Q: The target is a tetratricopeptide repeat protein from Bacteroides stercoris.

Target sequence: MKWFILSFIGVLLWSCQGKTSSGTDGDEQVSVPDTVLAYKYKESGKKKSANGNQHGAIDDYTKAICFNPNYDTAYHNRGVVKAAIGDYNGAISDYNKAIEIIRKYVFRRTWI

Starting minibinder sequence: QSPSPAGLSREDLEEVERNLAILLELKREFPGDETIQEFVRGNRKFRDRPREIVEAAEAEAAAAQ

Backbone model:
């Protein structure tokens, strides 16, 4: 029932919170490192966008962000696809987040 | 009936311009960083479309006065 919520709000409420051990799915618990899985989904989204599957690309970038919430490139790429389909407010939100993250990263590099 | 922007306001456009200014500053400090270069390209391309939409709506409103 909860996974039948097709709205992006429902996906954000529980899909990003579903870490490996939260569910009761004894069968499909993946122990692959979150950063590796995040990269895999980011690359999958890039392929889907290149093939014209913009909504599939957004879904994959969203999964990448779920596994790595600080994935500045995944936010940026999701914003690019949102802009391409005319979701400009969604694109601005994703660009804001990507920029917030890269500013923190660069600040740490320059602090020394 | 005024043309409807794609849900964009002048405030949204100002935020886009601020974001681009931040990225251009980062590019100046780290000119070899490919992620920063990619972000500049994407945000610059994005800025042009919302700017065109908002400016066209404002020009039509001004012409109606």

A: Every structure and binding change discussed here is a computed prediction, not a measurement.

Q: Would I53L strengthen how the binder grips the target?

A: No, predicted binding stays roughly where it was. I53, in the binder's second helix, rests against target Y88, and leucine does the same. The two similarly sized hydrophobic side chains appear interchangeable here, and the starting design remains the baseline.

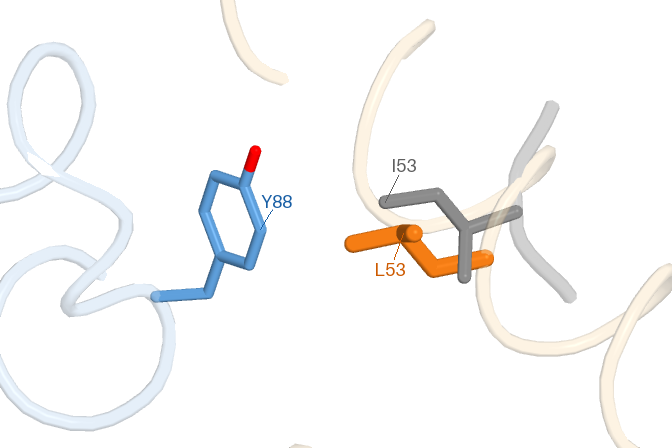
Binder substitution I53L beside target Y88, with the old side chain gray, the new one orange and target residues blue. Dashes in these pictures mark polar contacts in a single prediction; only those that persist from model to model count as bonds in the text.

Q: Is the D33E mutant worse at binding the target than the baseline?

A: No, it is predicted to be about equivalent. Binder loop residue D33 forms a salt bridge with target R109. Glutamate is one carbon longer but keeps both the negative charge and the bridge. The baseline retains D33.

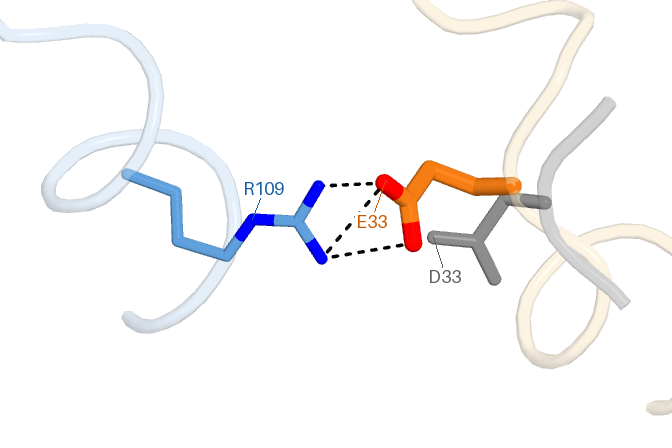
Binder substitution D33E with target R109.

Q: Tell me what E38L does to affinity for the target.

A: It raises predicted affinity. E38, in the binder's second helix, only grazes target H76 and N77, whereas leucine settles against H76. A nonpolar side chain can cover a histidine ring without the cost of stripping water from a charge, which may explain the gain. E38L joins the baseline.

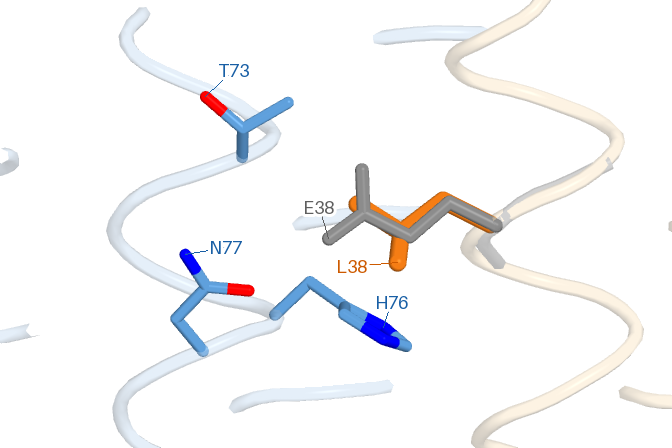
Binder substitution E38L with target T73, H76 and N77.

Q: Describe the change in predicted affinity resulting from D33N.

A: Predicted affinity holds steady. In the model of the current baseline, binder D33 has no consistent partner on the target, and neutral asparagine only brushes target I102. There seems to be little to lose by removing the charge, and the substitution is not kept.

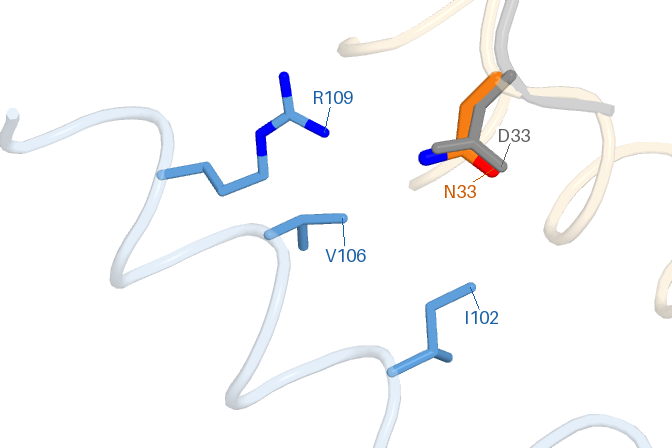
Binder substitution D33N with target I102, V106 and R109.

Q: Is it true, as my colleague thinks, that the F30E mutant binds more poorly than the baseline?

A: No, predicted binding is comparable. F30, in the binder's loop, lies against target V106 and T110. Glutamate keeps the V106 contact, gives up T110 and forms a salt bridge with target R109, while binder L26 comes to rest on target R103 and V106. The gains and losses may cancel, and F30 stays.

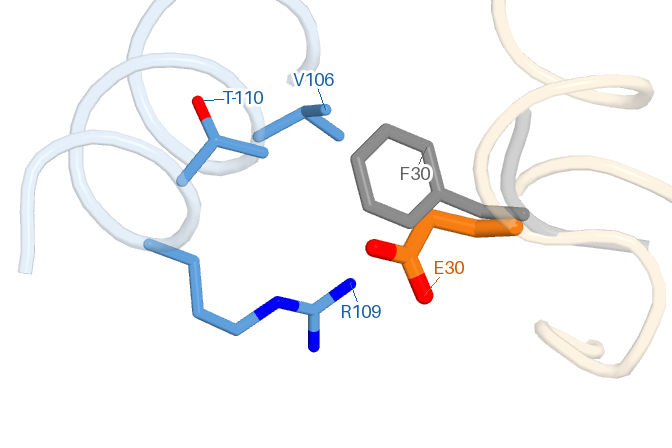
Binder substitution F30E with target V106, R109 and T110.

Q: Would E15Q strengthen the binder's grip?

A: No, computed binding is about the same. E15, in the binder's first helix, hydrogen-bonds to target N96. Glutamine still touches N96 but lacks that bond, suggesting that neither the bond nor the charge is decisive. The baseline is unchanged.

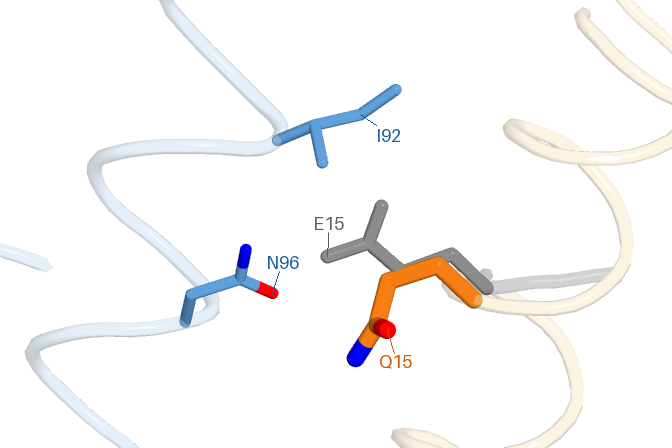
Binder substitution E15Q with target I92 and N96.

Q: Is the F30R mutant worse at binding than the baseline?

A: No, it is modelled as roughly equivalent. Arginine keeps the contact with target V106 and loses target T110, and binder L26 again picks up target R103 and V106. Since either charge is tolerated, the aromatic ring appears dispensable, perhaps because L26 compensates. F30R is not carried forward.

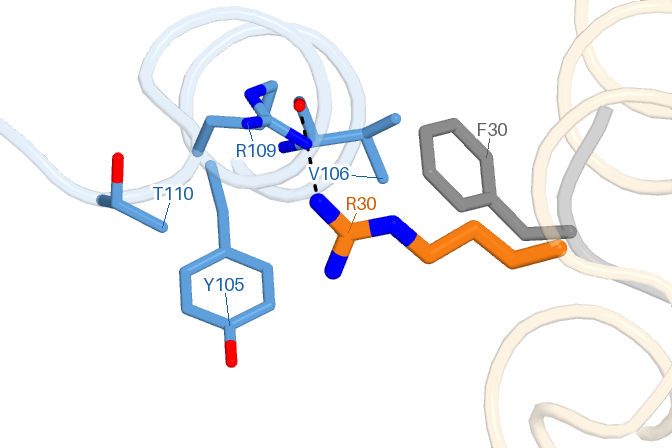
Binder substitution F30R with target Y105, V106, R109 and T110.

Q: Tell me what F39W does to affinity.

A: It lowers predicted affinity. F39, in the binder's second helix, nestles among target D72, T73, H76, A98 and I102. Tryptophan keeps these except T73, but binder T35, L38 and N43 lose their respective contacts with target I102, H76 and Y95. New packing of binder E15 on target N96 and binder I22 on target I99 does not make up the difference. The larger ring plausibly props its neighbours away from the surface, and F39 stays.

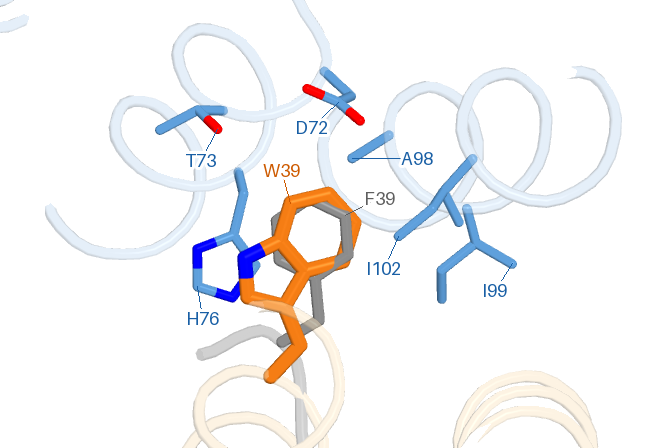
Binder substitution F39W with target D72, T73, H76, A98, I99 and I102.

Q: Describe the change in predicted affinity resulting from R49Q.

A: Predicted affinity holds steady. R49, in the binder's second helix, only skims target Y88 in this baseline, as does glutamine. Binder E15 gains packing against target N96, with no evident benefit. The baseline keeps R49.

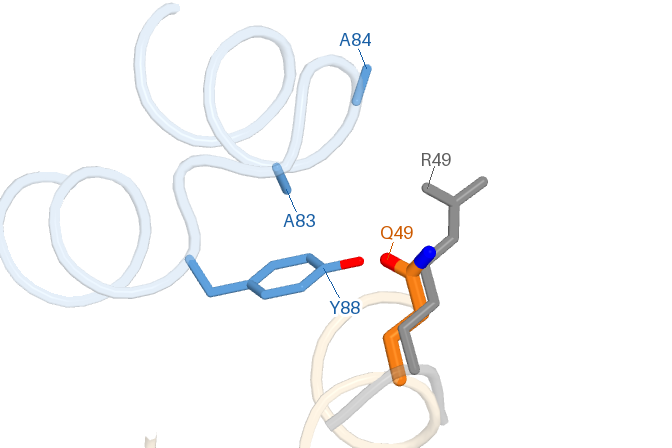
Binder substitution R49Q with target A83, A84 and Y88.

Q: My colleague thinks the V16S mutant binds more poorly than the baseline. Is that true?

A: Yes, the prediction agrees with your colleague. V16, in the binder's first helix, makes a hydrophobic contact with target I92. Serine is smaller and polar and holds no lasting contact with the target, so the loss of nonpolar packing is a likely cause. V16 is retained.

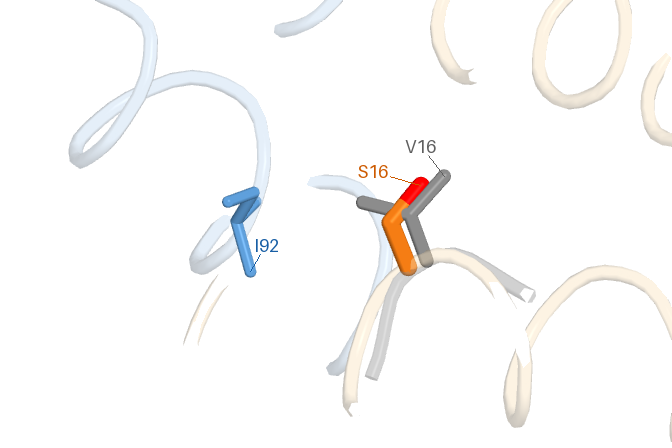
Binder substitution V16S with target I92.

Q: Would V16N strengthen how the binder grips the target?

A: No, it greatly weakens the predicted grip. Asparagine also loses valine's contact with target I92. It is no smaller than valine, so polarity looks like the problem it shares with serine, although the contacts do not explain why it fares so much worse. The baseline stands.

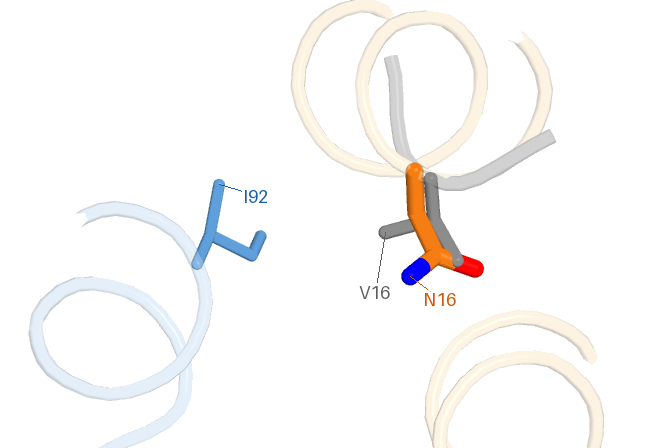
Binder substitution V16N with target I92.

Q: Is the L23F mutant worse at binding than the baseline?

A: Yes, it is predicted to be far worse. L23, in the binder's first helix, sits against target I99. Phenylalanine reaches both I99 and target I102, and binder L26 gains target V106, but binder T35 loses its hold on I102. The rigid ring may crowd a closely fitted patch. Touching more residues need not mean fitting better, and L23 stays.

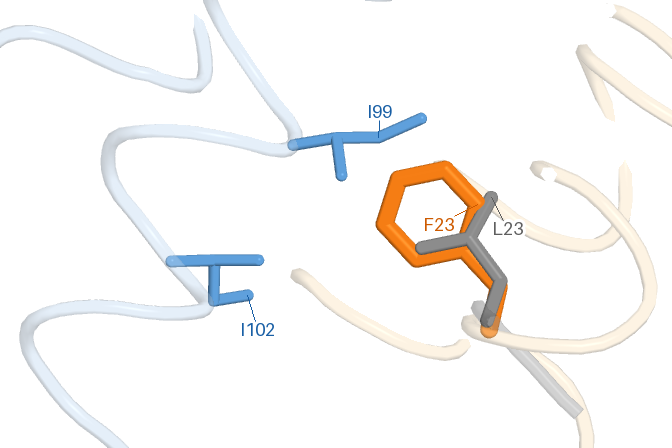
Binder substitution L23F with target I99 and I102.

Q: Tell me what D12Q does to affinity for the target.

A: It raises computed affinity. D12, in the binder's first helix, leans on target I92. Glutamine preserves that contact and adds a hydrogen bond to target N89, although binder I53 loses its contact with target Y88. The longer, neutral side chain can both donate and accept hydrogen bonds, which probably suits an asparagine beside a hydrophobic surface. The baseline becomes D12Q/E38L.

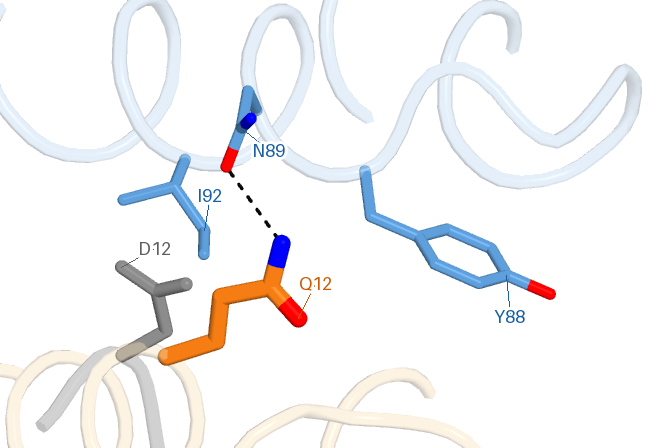
Binder substitution D12Q with target Y88, N89 and I92.

Q: Describe the change in predicted affinity when F30E is made on this baseline.

A: Predicted affinity holds steady. Glutamate again keeps target V106 and loses target T110, this time without a salt bridge. Binder L26 gains target R103 and V106, and binder I22 gains target I99. Packing seems to be redistributed with no net benefit, so F30 remains.

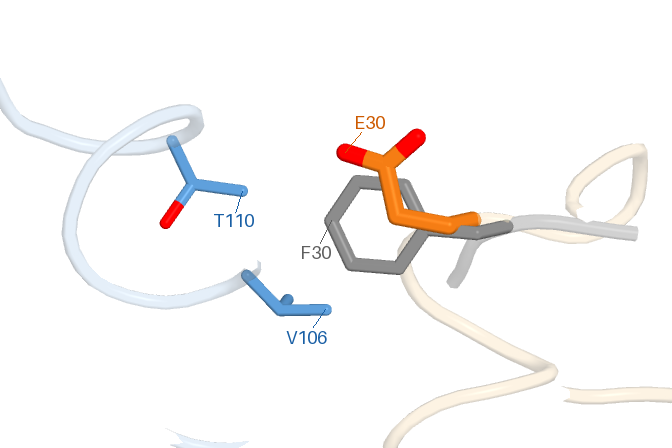
Binder substitution F30E with target V106 and T110.

Q: Is my colleague correct that the L8E mutant binds more poorly than the baseline?

A: No, it is predicted to bind more strongly. L8, in the binder's first helix, lies against target Y88, whereas glutamate only grazes target N89. Binder V16 also loses its contact with target I92. These contacts do not explain the improvement. Glutamate is generally favorable near the start of a helix, but a role for that here is conjecture. L8E joins the baseline.

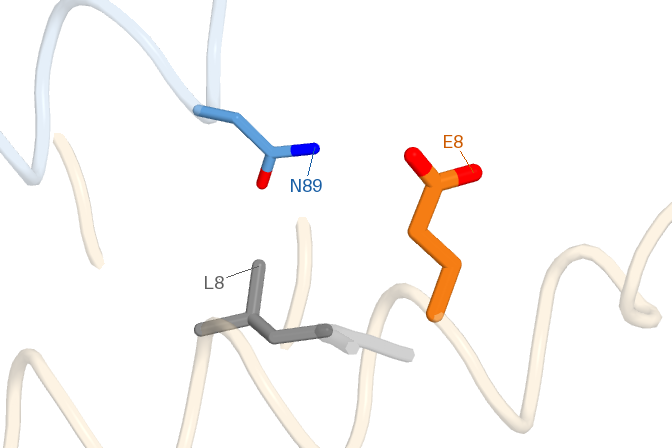
Binder substitution L8E with target N89, the old binder overlaid on the new pose.

Q: Would D33N strengthen the grip of this baseline?

A: No, modelled binding stays roughly where it was. Here binder D33 does form the salt bridge with target R109, and asparagine trades it for glancing contacts with target I102 and V106. The bridge therefore seems to contribute little, as is common for charge pairs exposed to water. D33 stays.

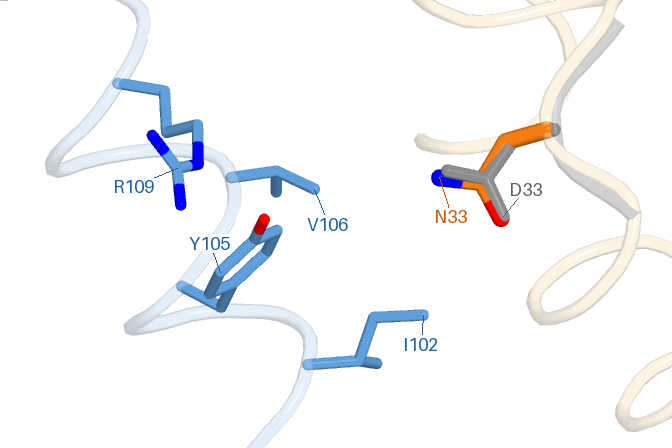
Binder substitution D33N with target I102, Y105, V106 and R109.

Q: Is the D33E mutant worse at binding than the current baseline?

A: No, the two are about equivalent in the prediction. Glutamate preserves aspartate's salt bridge with target R109, and its extra reach again brings no apparent advantage. The baseline is unchanged.

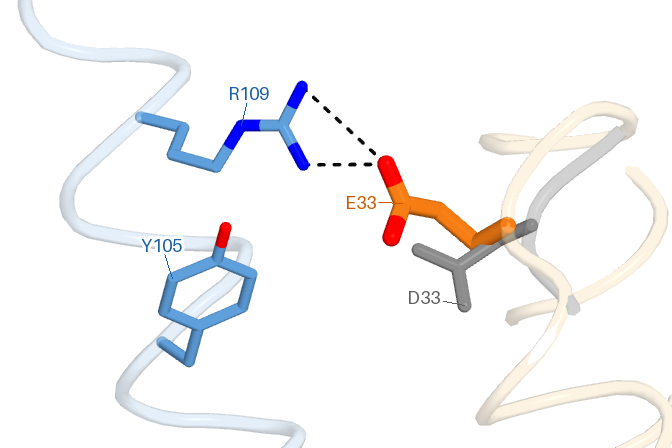
Binder substitution D33E with target Y105 and R109.

Q: Tell me what N43D does to affinity.

A: It lowers predicted affinity sharply. N43, in the binder's second helix, lightly touches target H76, Y95 and I99, and aspartate keeps only a faint contact with Y95. So small a change in contacts hardly accounts for the drop. The side chains are nearly identical in shape, so the likelier cause is a negative charge beside a largely nonpolar surface, or the loss of the amide's hydrogen-bond donor. N43 is retained.

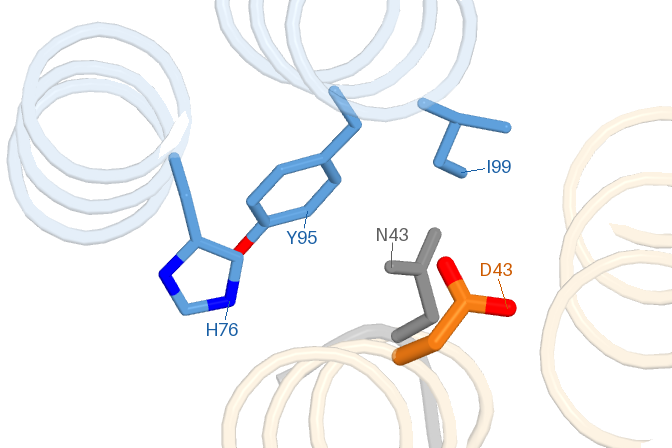
Binder substitution N43D with target H76, Y95 and I99.

Q: Which design comes out best overall?

A: The L8E/D12Q/E38L mutant, which is predicted to bind far better than the starting design and has a confidently modelled interface.

Its sequence is: QSPSPAGESREQLEEVERNLAILLELKREFPGDETIQLFVRGNRKFRDRPREIVEAAEAEAAAAQ

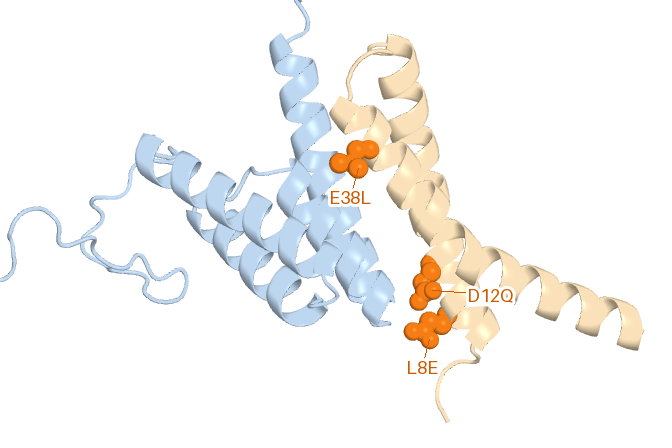
The whole final complex, with the target pale blue, the binder pale orange and the L8E/D12Q/E38L side chains as orange spheres.

Q: What does this target want from a binder?

A: The predictions favor closely fitted hydrophobic side chains on the target's helices, with polar partners alongside. On the binder's second helix, F39 sits among target D72, T73, H76, A98 and I102, while F46 covers target A83, Y88, A91, I92 and Y95. Binder I22 and L23 meet target I99, binder T35 and I36 meet target I102, and binder N19 hydrogen-bonds to target N96. Of these binder positions, only 23 and 39 are probed by substitution, so the roles of the others rest on the modelled structure alone.

Around that core, the predictions favor leucine at binder position 38 against target H76, glutamine at 12 to hydrogen-bond with target N89, and glutamate at 8, for reasons that remain unclear. They disfavor enlarging binder L23 to phenylalanine or F39 to tryptophan, replacing V16 with polar serine or asparagine, and putting an acid in place of neutral N43. Binder positions 15, 30, 33, 49 and 53 tolerate the substitutions tried without improving, and making or breaking a salt bridge to target R109 has little effect on predicted binding.